# A minibinder on the strands and short helix of a cupin

A histidine stands on a short helix of the target, a cupin from Bacteroidota, with a glutamate beside it and several phenylalanines just beyond. An 89-residue minibinder lays two helices across this patch and the neighbouring strands.

Target sequence: MKLIEQYQITDNGYHPFLIRDGWQVAQLNYMPEQEIGNIDKLDIHHLTDEVFILLKGKAVLISAEINRIDVQFEVEVMRPNIIYNIPVNTWHNIAMSTDCEIIIVEKSNTHEGDFEFFPLSDEKKEEMEALVREVCNL

Starting binder: NDDDDDDAGLTPAQKAARQRALKIEYRQFHLEQLAYALVRAQVNGGSEINIREIKRQMQRLAKAYHKLSGRAFRHAVEYNGDVYYFALV

Folding the sequences together gives this model.
């Protein structure tokens, strides 16, 4: 009888595979919604940090400061063996190559109600895409 | 108005309706992923703790989904040639 649990997620999409009281681990493999040309909004969580770990492929983490009149983007090309954290109250998204696989760690109750969206204007979407393309060929 | 960059020409009521729609879609998406995770765990002999927590999370999320959308969560998961049906409120 095996005491160590093992998970291998090969299908595309978002897969929460380990869920406990207070925390969960999911694997985000490529899905069309995370292709840079298809990202049209930002997400925020007010009660959880969100940890990202690149397993395969290429990814760019996108964060933003949003005030009344402006959206100011910051982009980070993910590297192997670096652990990235999106702190609570940080607008963000992630752009993925078609072979990209990511581990995500966050609070397990986040999807019940701890999320908000900021839809991007066409102008801001194009600005974000230009910044991402400048630093990474996805 | 902090929202005017993303939806020029929408009224406050239209912006609110868009946000509700996005939140409904988000909950449905995560319910579908939890349903798949549950089937995978049950078929592969996954840990009893993980199965219990997936079920608990699905019930709480289905309640939130119903409160917001007025709909029961209905979904079918195909896994290894079998089909598993869900109907949650």
């Amino acid at each position: 009888m095996k005491l160590i649990e093992q998970y291998q997620i090969t299908d595309n999409g978002y897969h929460p595979f380990l869920i406990r009281d207070g925390w969960q681990v999911a694997q985000l493999n490529y899905m069309p919604e995370q292709e840079i040309g298809n990202i049209d909004k930002l997400d925020i969580h007010h009660l959880t940090d969100e940890v990202f770990i690149l397993l395969k492929g290429k990814a760019v983490l996108i964060s933003a400061e949003i005030n009344r009149i402006d959206v100011q983007f910051e982009v980070e090309v993910m590297r192997p063996n670096i652990i990235y954290n999106i702190p609570v109250n940080t607008w963000h998204n992630i752009a993925m190559s078609t072979d990209c696989e990511i581990i995500i760690v966050e609070k397990s109750n986040t999807h019940e109600g701890d999320f908000e969206f900021f839809p991007l204007s066409d102008e801001k979407k194009e600005e974000m895409e230009a910044l991402v393309r400048e630093v990474c060929n996805l | 108005n902090d929202d005017d960059d993303d939806d020029a020409g929408l009224t406050p009521a239209q912006k609110a309706a868009r946000q509700r729609a996005l939140k409904i879609e988000y909950r449905q998406f995560h319910l579908e992923q939890l349903a798949y995770a549950l089937v995978r765990a049950q078929v592969n002999g996954g840990s009893e703790i993980n199965i219990r927590e997936i079920k608990r999370q699905m019930q709480r999320l289905a309640k939130a989904y119903h409160k917001l959308s007025g709909r029961a969560f209905r979904h079918a998961v195909e896994y290894n040639g079998d089909v598993y049906y869900f109907a949650l409120v």

All structures and outcomes here are computed predictions, with nothing measured. Each design is made from, and compared with, the reference: the best binder so far, initially the starting one.

## Helix 2 and the strand around target I19

The first design changes D to T at position 3 and E to L at position 53. Binder D3, in the N-terminal loop, has no lasting contact, while E53 on helix 2 rests against target I19. Under this variant, the predicted interaction is essentially unaffected, and the reference stays. The binder sits differently, with T3 still free and L53 only grazing target F117, so this says little about leucine in the original pose.

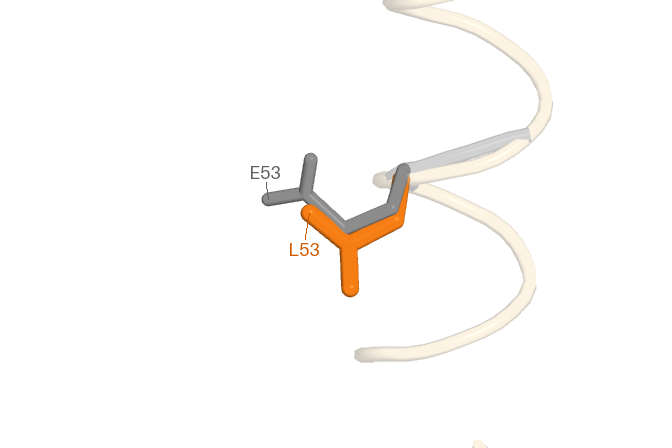
E to L at position 53, with the old binder overlaid on the new pose and no target residue near enough to draw; close-ups show old side chains gray, new ones orange and target residues blue. The close-ups each come from a single predicted structure, whose polar contacts are dashed; the text counts only contacts that most of the models share.

Next come R to K at position 18 and N to E at position 50. Binder R18 on helix 1 leans on target P119. N50 hydrogen-bonds to the backbone of target F17 and I19 and to R20, and touches L18. With these mutations, predicted affinity falls. The pose shifts, K18 finds no steady partner, and E50 lies near the like-charged target D40. An amide both donates and accepts hydrogen bonds, whereas a carboxylate only accepts, which may explain part of the loss.

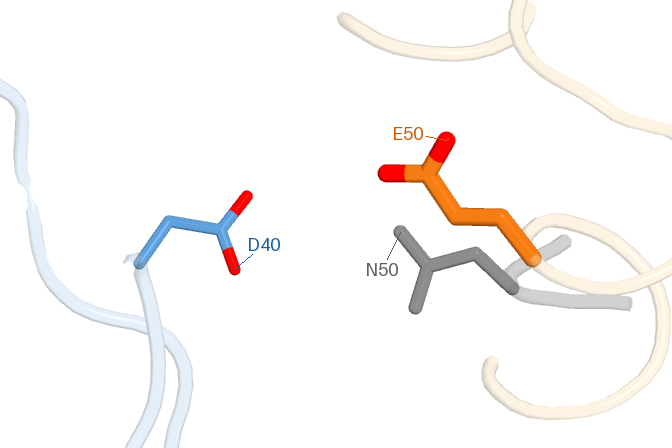
N to E at position 50 near target D40, with the old binder overlaid on the new pose.

Another design pairs N to T at position 50 with R to K at position 60. Binder N50 holds the strand backbone, and R60 forms a salt bridge with target E112. The pair is predicted to yield a much looser binder, and no reliable pose emerges. Threonine may be too short to replace the amide, and lysine keeps the charge without arginine's broad hydrogen-bonding group. Either could be responsible.

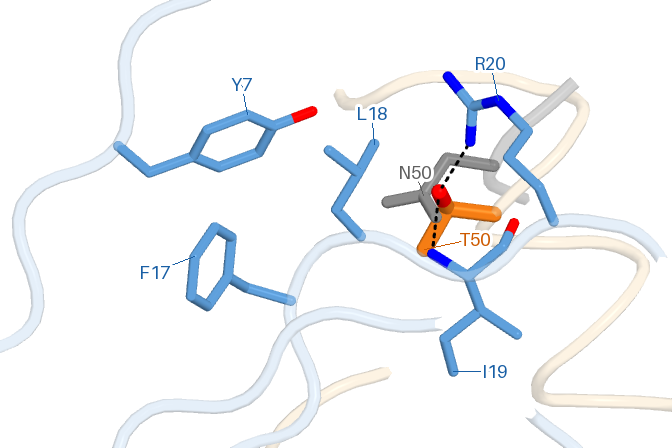
N to T at position 50, with target Y7, F17, L18, I19 and R20.

Now take R to F at position 40 and E to Y at position 53. Binder R40 hydrogen-bonds to the backbone of target Q8, and E53 touches target I19. This variant is expected to fall far short of the reference. Its placement is uncertain, but a phenylalanine side chain cannot make that hydrogen bond, and tyrosine may be too bulky beside I19.

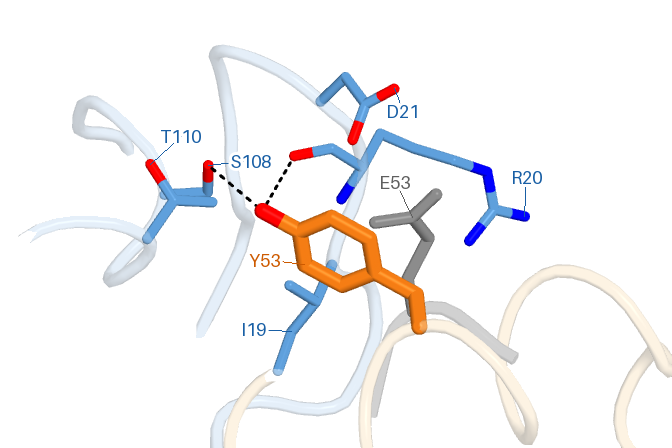
E to Y at position 53, with target I19, R20, D21, S108 and T110.

## Helix 1 and the N-terminal loop

On helix 1, Q to R at position 33 accompanies Y to K at position 36. Binder Q33 lies against target Y14, while Y36 hydrogen-bonds to target D11 and touches H15. The interaction is predicted to be strongly disfavoured, with no dependable pose. Lysine could in principle pair with D11, so the result hints that charge alone does not replace the tyrosine, although R33 may equally be the cause.

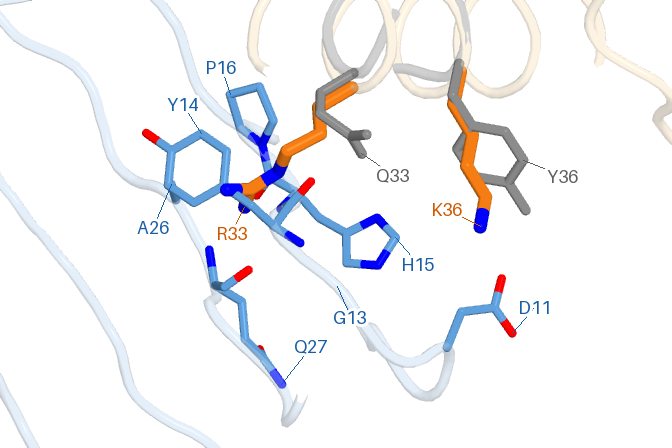
Q to R at position 33 and Y to K at position 36, overlaid on the earlier pose near target D11, Y14, H15 and P16.

The next mutations are D to A at position 5 and R to M at position 27. Binder D5 has no steady partner; R27 hydrogen-bonds to the backbone of target E112 and packs against F115. Predicted affinity rises sharply, and both mutations enter the new reference. M27 gives up the hydrogen bond but keeps F115, plausibly because an uncharged, flexible side chain suits an aromatic face. A5 meets target F118, and the binder's loop also reaches target R68, V71 and S121. This design alone cannot divide the credit.

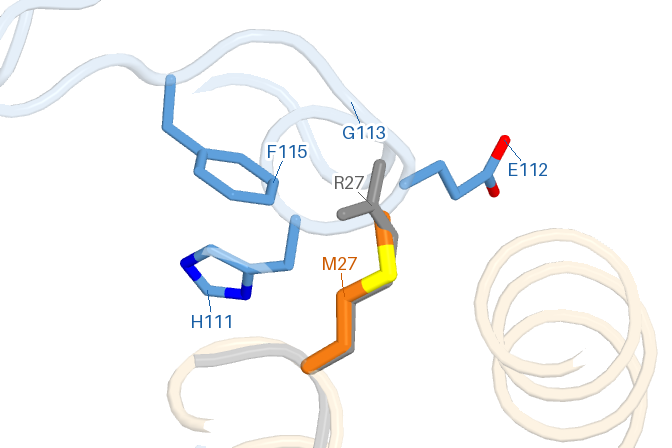
R to M at position 27, with target H111, E112, G113 and F115.

D to T at position 6 is then combined with R to F at position 60. Binder D6 touches target P119 and shares a backbone hydrogen bond with it, while R60 pairs with target E112. The modelled result is a much looser binder. T6 moves onto target F118, L120 and S121. F60 still touches E112 but cannot form a salt bridge, a likely contributor to the loss.

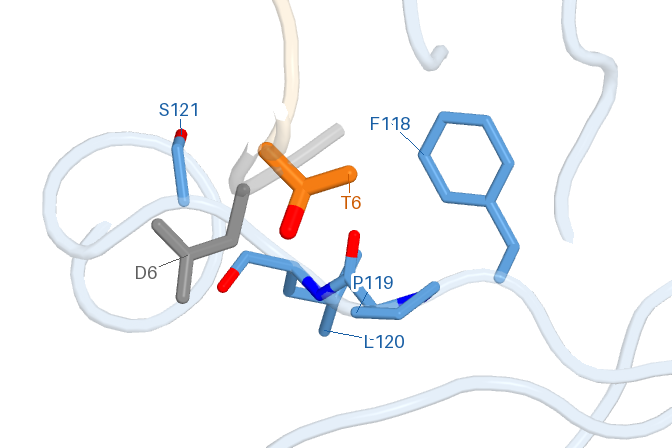
D to T at position 6, with target F118, P119, L120 and S121.

Consider A to D at position 5 with V to L at position 83. Binder A5 touches target F118, and V83, on a strand, lies outside the interface. The variant is expected to roughly equal the reference, which is kept. D5 only brushes target S121, L83 makes no steady contact, and the loop leaves target R68 and V71. Since restoring the aspartate costs so little, M27 probably supplied most of the earlier gain, assuming L83 is neutral.

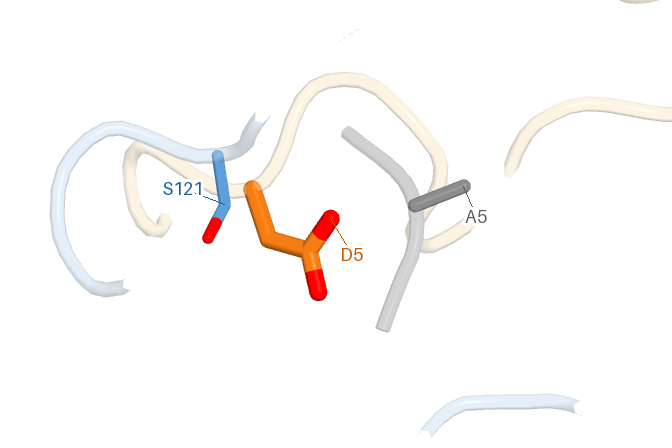
A to D at position 5 near target S121, with the old binder overlaid on the new pose.

## Around target H111, E112 and R20

The following design makes Y to V at position 26 and E to W at position 53. Binder Y26 hydrogen-bonds to target H111 and packs against it, F115 and F117. E53 lies on target I19 and R20. Binding is predicted to be strongly disfavoured. V26 retains both phenylalanines but loses H111, while W53 keeps its neighbours and adds target D21. The missing hydrogen bond is a plausible cause, though both aromatic replacements at position 53 have now appeared in much weaker predictions.

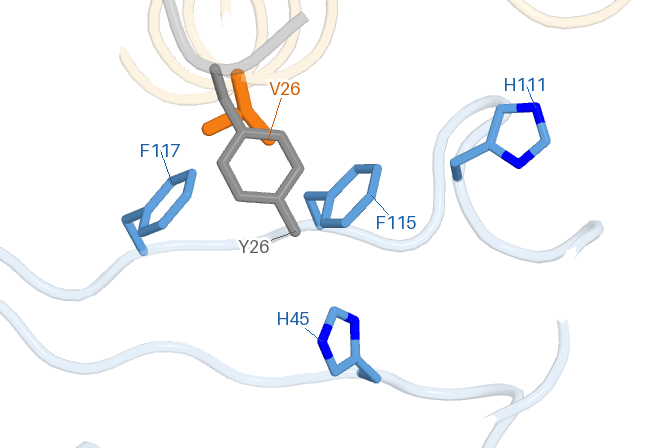
Y to V at position 26, with target H45, H111, F115 and F117.

Y to A at position 36 comes with R to E at position 60. Binder Y36 hydrogen-bonds to target D11, and R60 bridges to target E112. Computed affinity drops steeply. A36 no longer reaches the target, and E60 puts a negative charge beside E112. Losing one polar anchor while turning another into a repulsion would account for this.

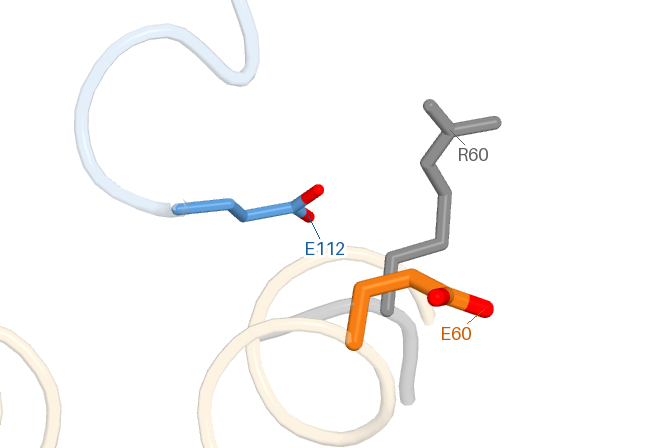
R to E at position 60, beside target E112.

Next are D to L at position 2 and R to D at position 60. Binder D2 has no regular contact, and R60 is again the partner of target E112. Together they yield a much looser binder in the prediction. L2 gains hydrophobic contact with target I66 and F118, but D60 faces the like-charged E112. With Y36 intact this time, the evidence points more firmly to position 60.

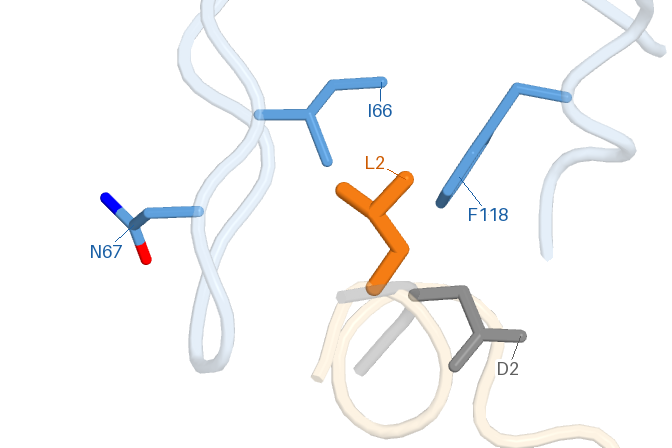
D to L at position 2, with target I66, N67 and F118.

On helix 2, I to E at position 49 joins E to L at position 53. Binder I49 rests on target R20, and E53 on I19 and R20. The variant is expected to bind about as well as the reference and is not adopted. E49 scarcely reaches R20 and forms no salt bridge, while L53 keeps both contacts. Position 53 seems to need only moderate packing, which glutamate and leucine can each provide.

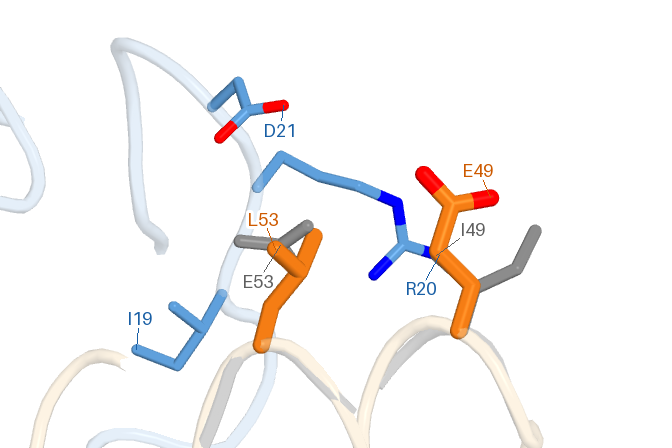
I to E at position 49 and E to L at position 53, with target I19, R20 and D21.

## The face formed by target Y14, P16 and F117

Back on helix 1, the mutations are H to I at position 30 and Q to R at position 33. Binder H30 packs against target Y14 and H111 and hydrogen-bonds to the latter. Q33 lies on target Y14 and P16. The predicted interaction is disfavoured. The binder adopts another pose, with I30 on target N89 and W91, and R33 on W91 and salt-bridged to E116. These contacts apparently do not make up for the original ones, including a hydrogen bond that isoleucine cannot supply.

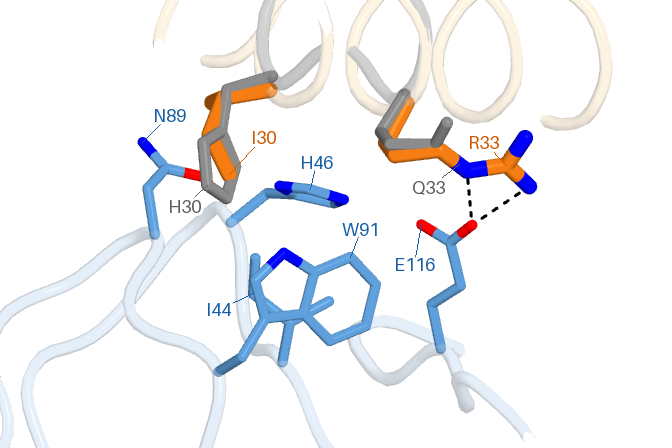
H to I at position 30 and Q to R at position 33 near target N89, W91 and E116, with the old binder overlaid on the new pose.

Now come Y to H at position 26 and Q to K at position 33. Binder Y26 links target H111 with F115 and F117, and Q33 covers target Y14 and P16. Predicted affinity rises, and both mutations are carried into the new reference. H26 keeps the hydrogen bond and both phenylalanines with a smaller ring, while K33 keeps Y14 and P16. Binder L61 now touches target E112. The contacts change too little to explain the gain or assign it to either mutation.

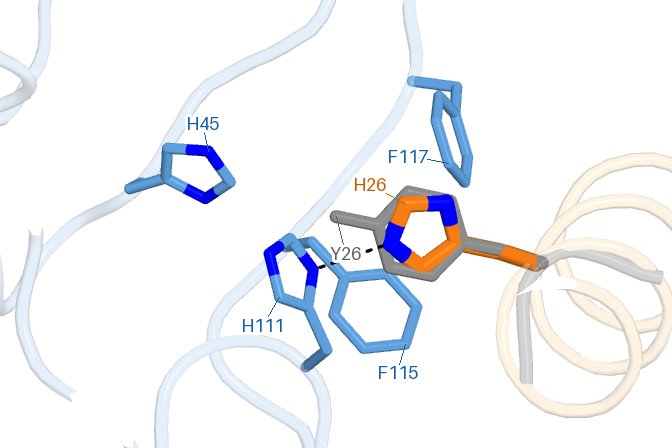
Y to H at position 26, with target H45, H111, F115 and F117.

L to K at position 34 is paired with I to M at position 54. Binder L34 sits on target P16, and I54 on target I19. These mutations are predicted to give a far looser binder, without a trustworthy pose. Lysine brings charge to a nonpolar contact, and methionine may fit less snugly than branched isoleucine.

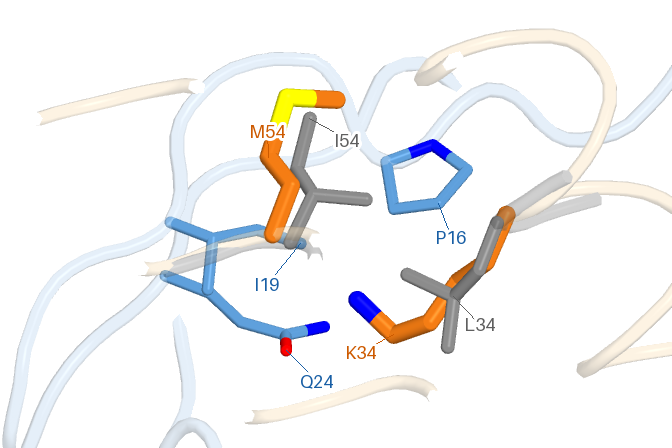
L to K at position 34 and I to M at position 54, overlaid on the earlier pose with target P16, I19 and Q24.

Take Q to K at position 19 with L to I at position 61. Binder Q19 hydrogen-bonds to the backbone of target F117, and L61 touches target E112. The variant is expected to fall far below the reference, and its pose is unresolved. Lysine may be unable to reproduce the amide's bond, or isoleucine's branching may disturb helix 2.

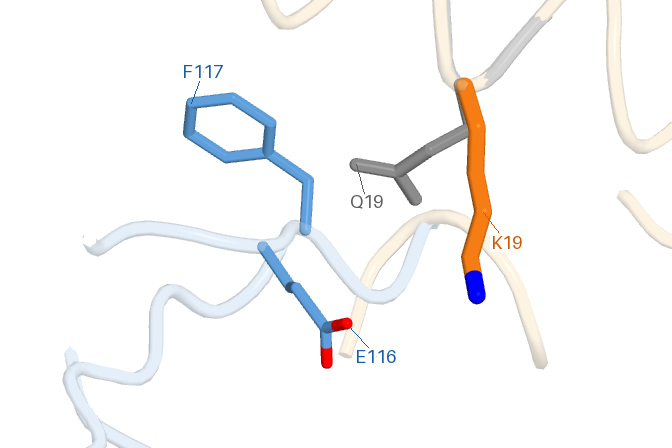
Q to K at position 19, overlaid on the earlier pose with target E116 and F117.

Another design makes H to E at position 26 and H to L at position 30. Both binder histidines hydrogen-bond to target H111, with H26 also on F115 and F117 and H30 on Y14. Binding is predicted to be strongly disfavoured, and no convincing pose is found. Removing both rings probably costs the combination of aromatic packing and hydrogen bonding around H111.

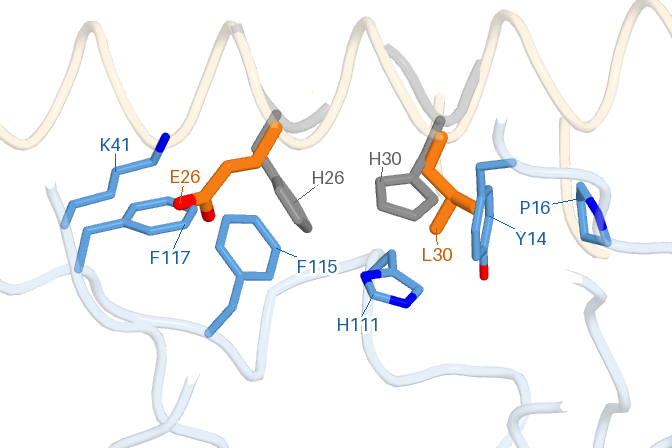
H to E at position 26 and H to L at position 30, overlaid on the earlier pose with target Y14, H111, F115 and F117.

## The interface as a whole

The best design carries D to A at position 5, Y to H at position 26, R to M at position 27 and Q to K at position 33. It has a confidently modelled interface and is predicted to bind far better than the starting binder.

Final binder: NDDDADDAGLTPAQKAARQRALKIEHMQFHLEKLAYALVRAQVNGGSEINIREIKRQMQRLAKAYHKLSGRAFRHAVEYNGDVYYFALV

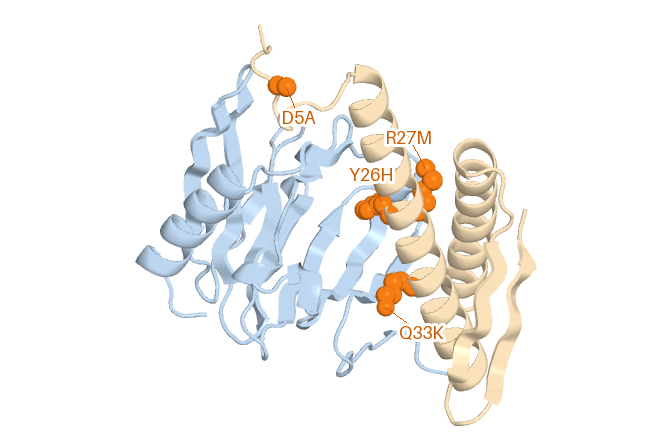
The final complex, with the target pale blue, the binder pale orange and side chains that differ from the start as orange spheres.

Because the mutations came in pairs, preferences at single positions remain inferences. On helix 1, the predictions favour hydrogen-bonding rings at positions 26 and 30 for target H111, with histidine at both in the best design, and methionine at 27 against target F115. Lysine at 33 and leucine at 34 cover target Y14 and P16. Binder Q19, Y36 and R40 are worth keeping for their hydrogen bonds to target F117, D11 and Q8.

On helix 2, the predictions favour asparagine at 50 for the target's strand backbone, isoleucine at 54 against target I19, and arginine at 60 opposite target E112. Positions 49 and 53 allow some variation, and extra contacts from the N-terminal loop appear to count for little. The predictions argue against acids at 50 or 60, aromatics at 53, arginine at 33, charge at 34, and purely aliphatic side chains in place of the rings that meet target H111.